The target is the ligase-associated DNA damage response endonuclease PdeM from Alphaproteobacteria: MTALRKNKQTTHEIELAGQLALLDLSGGLYLPAHDALLVADLHFEKGSSFARRGMMLPPYDTRETLDALVDVVARFNPRAVVALGDSFHDVGGPDRLGDEERSTLSGVQSGRDWVWVTGNHDRILPESIGGQVVEQMRLGSLILRHEPAAGEQAEVAGHLHPVGKVVMRGRATRRRCFLTDGKRCIMPALGAYAGGLNACDAAFKPLFPSGFTAHLIGTERIFAIAKSMLCRD

The starting design is a 77-residue minibinder: MDFYDLEEIAKNKELQESFINIFNLDFEEDPKEKVEYLKLILSSYGVDVDVDVDDASEENLEKLIKAFEELLESLAQ

Backbone model:
């Protein structure tokens, strides 16, 4: 394969703890062996949370995130969907969902096993949101949880919202990314960019003591970049 | 070069792949700038590829990419 060939890739294959995983342009991760789609850090109702506190911040459009979720679920048509925590930005977020958003969320869950892994902001979800709530779960060898644990060798987690920074021609490009060493994966936030943590941040060192590959999400494909070629802020 | 040592990159295939990916990400929506930049890099190493800087066709990009890959191979020695 010519490495400079412009080629549209909606997914990128990796090996993760001995099984095939598909990294998607949406920021989702699909596990074919389990017919399961993983998504992380949906942060529904972030914009309305900041507005209630009188802050003028870029809105987190719940509708936009829901549309991204519906799209990726439709493309994979998975038996199971697992949301890896912080699905709502604050504990009041579920009550602030409009009727149309609730209907959309119910519709995308229909006919599927839907699991909410608990995060910092959504430990308790009302029954009206649907799905099953767990603190963590296992799919084969992989442990699925919100916050990554040091020392895990077979895990998928979110929480940190990794962002890869690269510089070319004196110009910085920042993209949300997956981080993986082939054993564990830290997922990006699904949908709109949420101001994540630079992949060179010290928070990632204990999680990847031997380094990682960053899979940066471009417009039309995913770009694998070695840790040593990423830039700090 | 901006911040990359091509001779060091050429010695490691993982770094070669990463550099090419950084390059493709940076130019993802700028194919004419991609042609211009590839020609500049190649020319700085004495390699002149006869393609029009305003012609960002896939054929011309493939010519430039192939020449660049050959340059990396020569630098790896």

The site centers on target strands carrying Val166, Met168, Phe223 and Ile225, with helical Met229 and the loop residues Arg169 and Thr219 nearby. The binder's second helix supplies most of the contacts. Below, residues numbered up to 77 belong to the binder and all higher numbers to the target. All structures and binding outcomes are computed predictions, not measurements. Each variant is compared with the template, the best design up to that point.

Phe19Tyr+Leu40Glu changes a second-helix residue that rests on target Met168 and a third-helix residue with no stable target contact. In the modelled complex, this variant binds more favorably than the starting design and becomes the template. Tyr19 reaches both Met168 and Met229, Glu40 makes no lasting contact, and Tyr4 moves its hydrogen bond from the backbone of Val167 to that of Met229. Wider methionine coverage may help, but neither substitution is isolated.

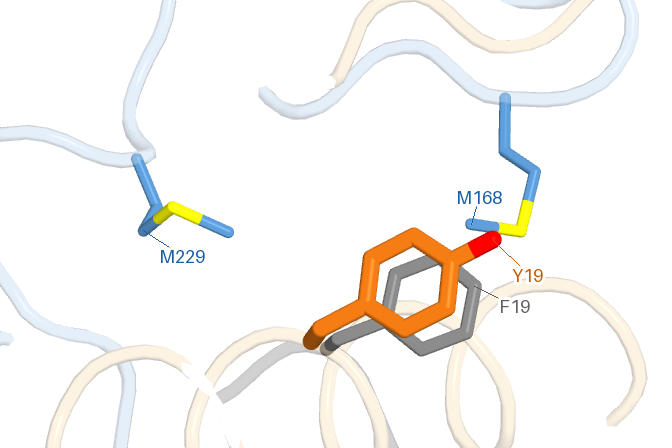
Phe19Tyr beside Met168 and Met229, with the old side chain gray, the new one orange and target residues blue. Dashes in these pictures mark polar contacts in a single prediction; a bond that most other predictions lack is treated as absent in the text.

Phe23Leu replaces another second-helix ring that lies against Met168. The substitution is predicted to be favorable for binding and is carried forward. Leu23 touches the same methionine, so the contacts do not explain the gain; a smaller aliphatic side chain may simply fit more easily.

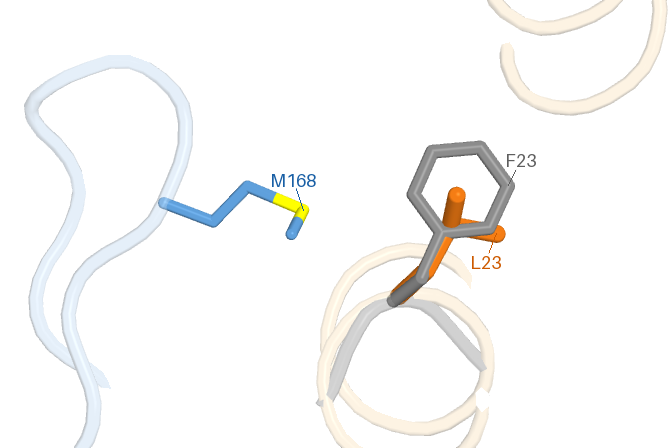
Phe23Leu next to target Met168.

Phe27Met alters the end of the second helix, where the ring contacts Arg169. The computed association seems to deteriorate, and Phe27 stays. Met27 still meets Arg169, but a flexible chain may support the arginine less well than a flat aromatic face.

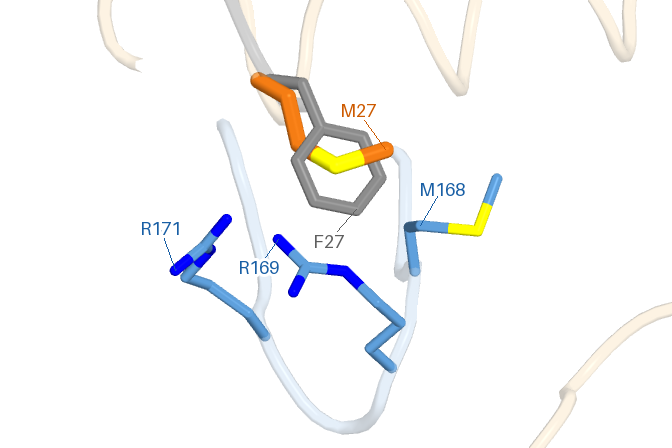
Phe27Met with target Met168, Arg169 and Arg171.

Asn21Tyr+Leu25Ile changes two second-helix residues. Asn21 touches Phe223 and hydrogen-bonds to the Ala224 backbone, while Leu25 sits among Thr173, Arg175, Leu216 and Phe223. As modelled, the variant binds far less favorably than the template. Tyr21 lies along Phe223, Ala224 and Ile225 without the hydrogen bond, and Ile25 loses Arg175, which pairs with Glu28 instead. Either the missing bond or the altered branching could be responsible.

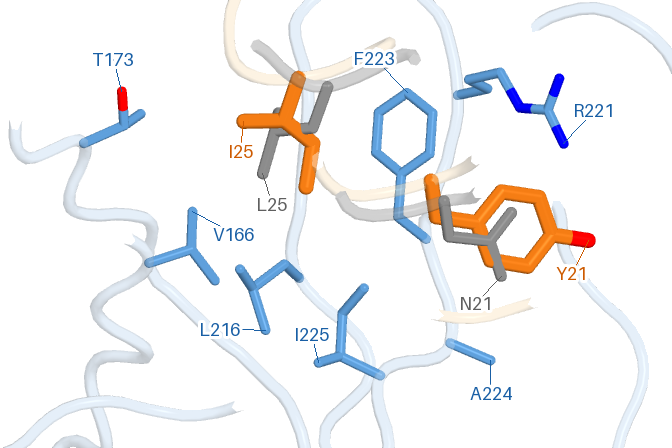
Asn21Tyr+Leu25Ile amid target Thr173, Leu216, Phe223, Ala224 and Ile225.

Glu28His+Tyr37Asn replaces a loop glutamate that contacts Gly218, Thr219 and Phe223 and hydrogen-bonds to the backbone of Thr219 and Glu220, along with a third-helix tyrosine lying on Arg169. The pair is predicted to be strongly unfavorable for binding. His28 only grazes Glu220, whereas Asn37 still reaches Arg169. The loss of a carboxylate suited to backbone amides is a plausible cause, although position 37 may contribute.

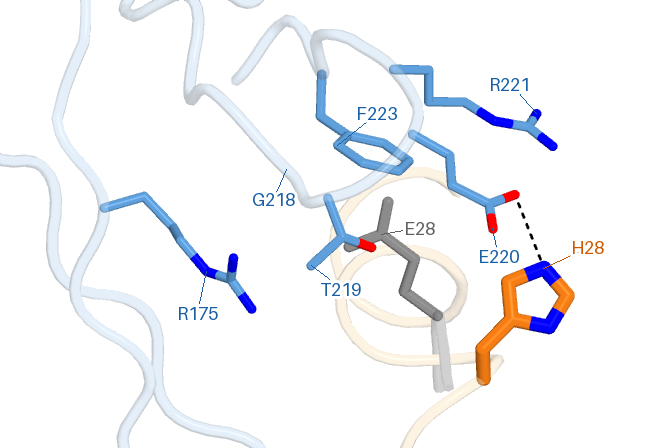
Glu28His near target Gly218, Thr219, Glu220 and Phe223.

Ile9Glu puts a charge in the first helix, where isoleucine contacts Met229. The predicted association deteriorates sharply. Glu9 hardly reaches the methionine, and Tyr4, Glu14 and Ser18 lose their respective contacts with Met229, Ala226 and Ile225. A nonpolar residue here probably helps seat this whole end of the interface.

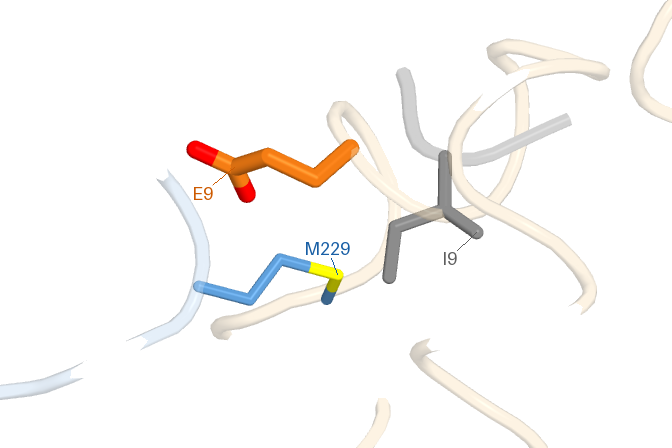
Ile9Glu beside target Met229.

Glu14Asp+Glu29Ile shortens a second-helix residue that touches Ala226 and replaces a loop residue hydrogen-bonded to Thr219. In the computed complex, the variant binds much less favorably than the template. Neither new side chain maintains contact with the target. Aspartate may be too short, and the isoleucine side chain cannot hydrogen-bond, but their effects cannot be separated.

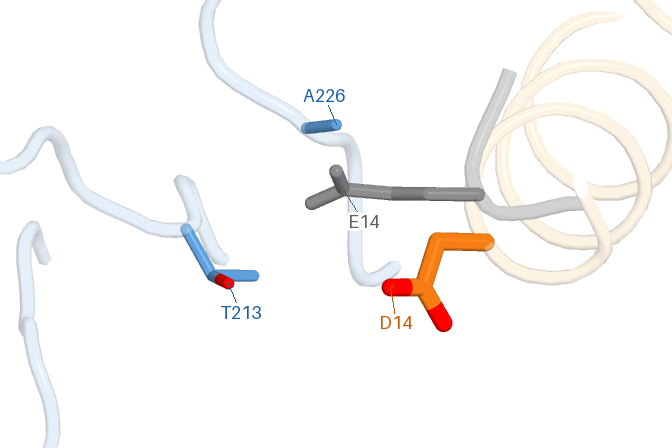
Glu14Asp with target Thr213 and Ala226.

Ser18Asp changes a small second-helix residue that fits against Ile225 and Met229 and hydrogen-bonds to the Ala226 backbone. It is predicted to be highly unfavorable for binding. The variant cannot be placed reliably on the target, so its contacts are unknown. A larger, charged group probably suits this close, largely nonpolar spot poorly.

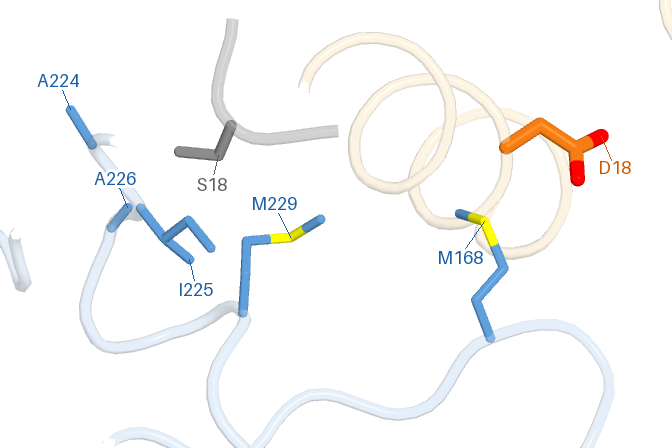
Ser18Asp overlaid on the template's pose, near target Ile225, Ala226 and Met229.

Leu15Met+Tyr19Arg alters two second-helix residues that contact Met229, with Tyr19 also covering Met168. The modelled association weakens greatly. Met15 only brushes Ser228 and Met229, Arg19 retains Met229 alone, and Tyr4 and Ile9 both lose their packing against it. Together, the substitutions appear to loosen the hydrophobic cluster around this methionine.

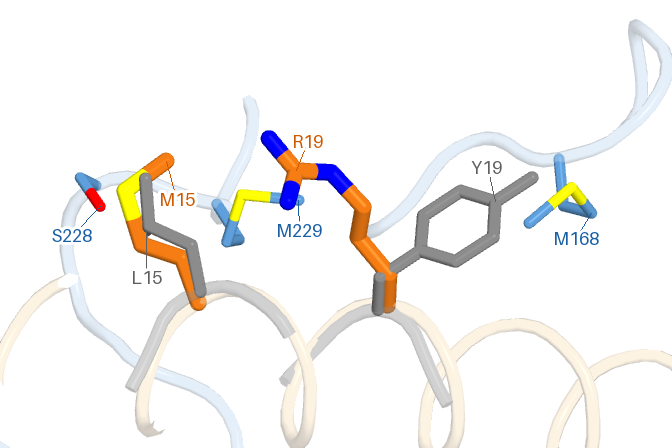
Leu15Met+Tyr19Arg with target Met168, Ser228 and Met229.

Leu15Glu changes only the leucine lying against Met229. In the predicted complex, this variant binds far less favorably than the template. Glu15 keeps that contact and hydrogen-bonds to Ser228, and the binder backbone gains bonds to Thr173 and Arg171, but Tyr4 no longer lies against Met229. The added bonds apparently cannot offset a charge in the nonpolar cluster.

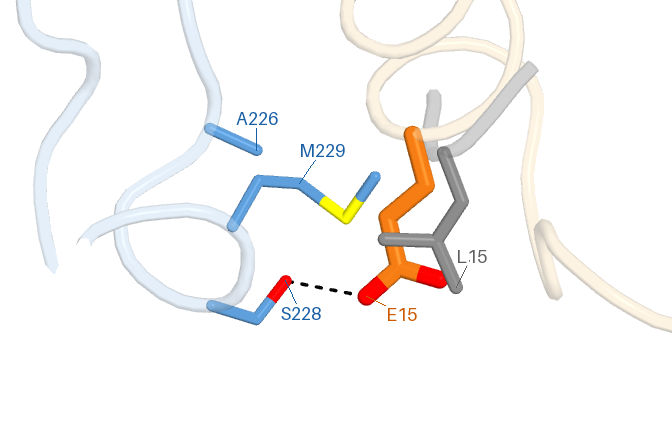
Leu15Glu beside target Ala226, Ser228 and Met229.

Glu14Leu+Glu28Gln removes two charges, one at the Ala226 contact and one from the residue that grips the Thr219 and Glu220 backbone. The combination is computed to be very unfavorable for binding. Leu14 still touches Ala226, while Gln28 holds Thr219 but gives up Gly218, Glu220 and Phe223. An amide may be unable to replace the carboxylate there, though Leu14 could share the cost.

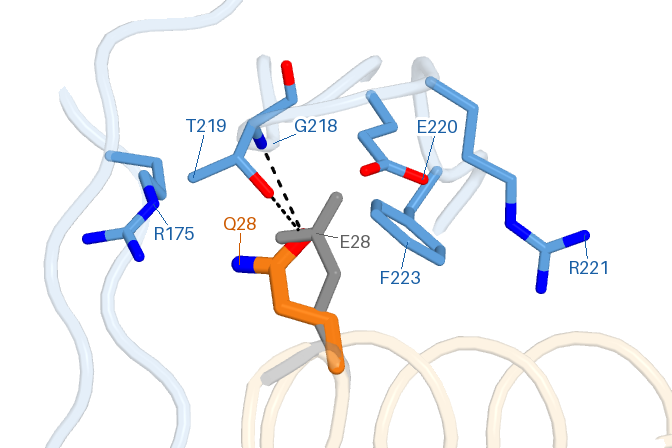
Glu28Gln near target Gly218, Thr219, Glu220 and Phe223.

Leu25Ile+Glu33Arg changes the leucine among Thr173, Arg175, Leu216 and Phe223 and reverses a third-helix charge that forms a salt bridge with Arg169. The predicted association deteriorates severely. No dependable binding geometry emerges. Repulsion between Arg33 and Arg169 is plausible, as is a poor fit for isoleucine, which also features in Asn21Tyr+Leu25Ile.

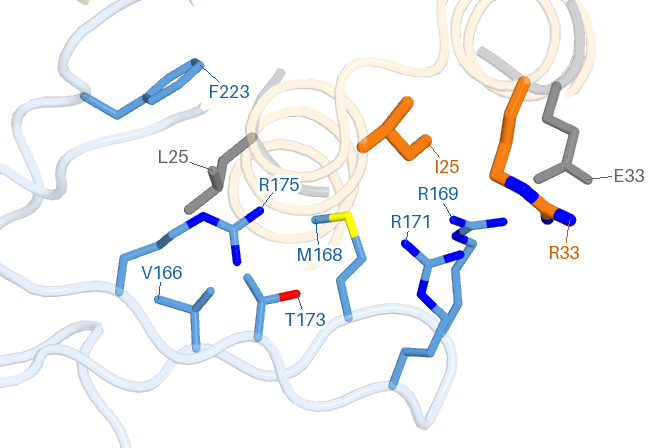
Leu25Ile+Glu33Arg superimposed on the template's pose, with target Arg169, Thr173, Arg175 and Phe223.

Ser18Val+Glu28Ile replaces two side chains that hydrogen-bond to the target backbone, the first at Ala226 and the second at Thr219 and Glu220. The variant is modelled to bind much less favorably than the template. Its position on the target is uncertain. Neither nonpolar side chain can form those bonds, which may release two separate anchors.

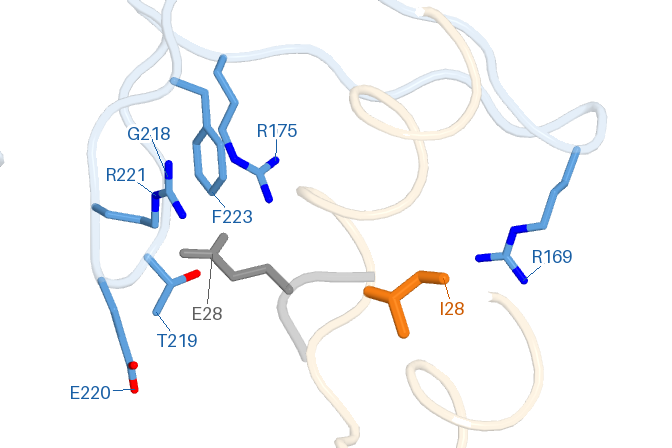
Glu28Ile laid onto the template's pose, near target Thr219, Glu220 and Phe223.

Glu14Pro+Tyr19Gln changes the residue touching Ala226 and the ring spanning Met168 and Met229. The pair is predicted to be strongly unfavorable for binding. The binder shifts, Pro14 has no persistent contact, Gln19 keeps only Met229, and Tyr4, Ile9 and Leu15 stop packing against that methionine. Proline may disturb the helix, while loss of the ring may open the cluster.

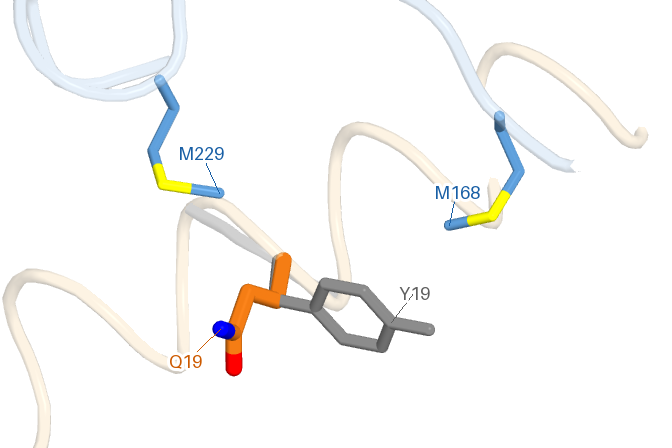
Tyr19Gln beside target Met168 and Met229.

Tyr19Phe+Asp26Thr restores the original ring at the position covering both methionines and replaces a second-helix aspartate that touches Met168 and forms a salt bridge with Arg169. The computed association seems to improve, and this variant becomes the template. Phe19 keeps both methionine contacts. Thr26 lies against Met168 and Arg171, its backbone hydrogen-bonds to Arg171, and Glu36 now pairs with Arg169. The contact changes point toward position 26, but neither substitution is tested alone.

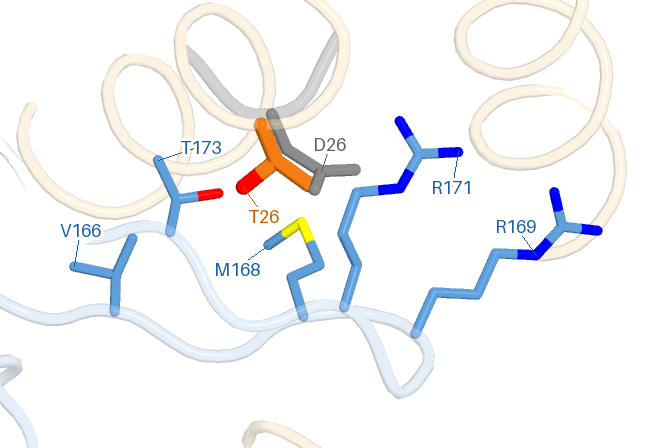
Asp26Thr with target Met168, Arg169 and Arg171.

Leu25Trp+Thr26Gln enlarges the leucine among Thr173, Arg175, Leu216 and Phe223 and the threonine against Met168 and Arg171. In the modelled complex, the variant binds far less favorably than the template. Trp25 adds Val166 and Gly218, and Gln26 gains hydrogen bonds but leaves Met168. Asn24 loses Phe223, while Glu28 loses Gly218 and its bond to the Thr219 backbone and approaches the like-charged Glu220. The extra bulk probably displaces this neighboring anchor.

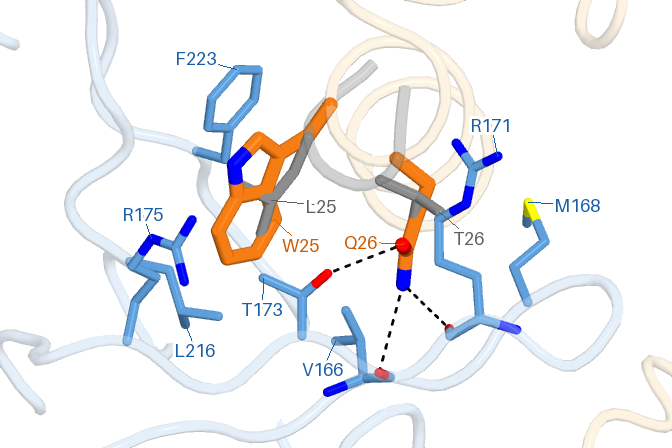
Leu25Trp+Thr26Gln amid target Val166, Met168, Arg171, Thr173 and Phe223.

The best design overall is the Tyr19Phe+Asp26Thr variant, which differs from the start by Phe23Leu+Asp26Thr+Leu40Glu and is predicted to bind far more favorably. In its confidently modelled interface, Glu33, Glu36 and Glu40 form salt bridges with Arg169, and Asp30 and Glu33 with Arg171.

Its sequence is: MDFYDLEEIAKNKELQESFINILNLTFEEDPKEKVEYLKEILSSYGVDVDVDVDDASEENLEKLIKAFEELLESLAQ

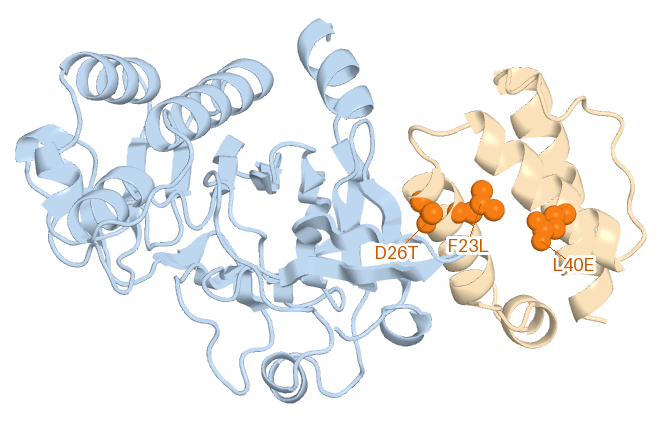
The final complex, with the target pale blue, the binder pale orange and side chains that differ from the start as orange spheres.

The predictions favor a binder that surrounds target Met229 and Met168 with nonpolar side chains: Ile9, Leu15, an aromatic ring at 19 and leucine at 23, alongside the unvaried Tyr4 and Ile22. They also favor keeping hydrogen bonds to the target backbone through a small Ser18 and, on evidence from paired substitutions only, Asn21 and Glu28. Paired results likewise support leucine at 25 and glutamates at 14 and 29. Near target Arg169 and Arg171, the preferred arrangement is Thr26 and Phe27 backed by acidic residues. The changes to avoid are charges in the Met229 cluster, loss of the backbone-binding groups and, more tentatively, a positive charge facing Arg169 or extra bulk at 25 and 26, even when it adds contacts.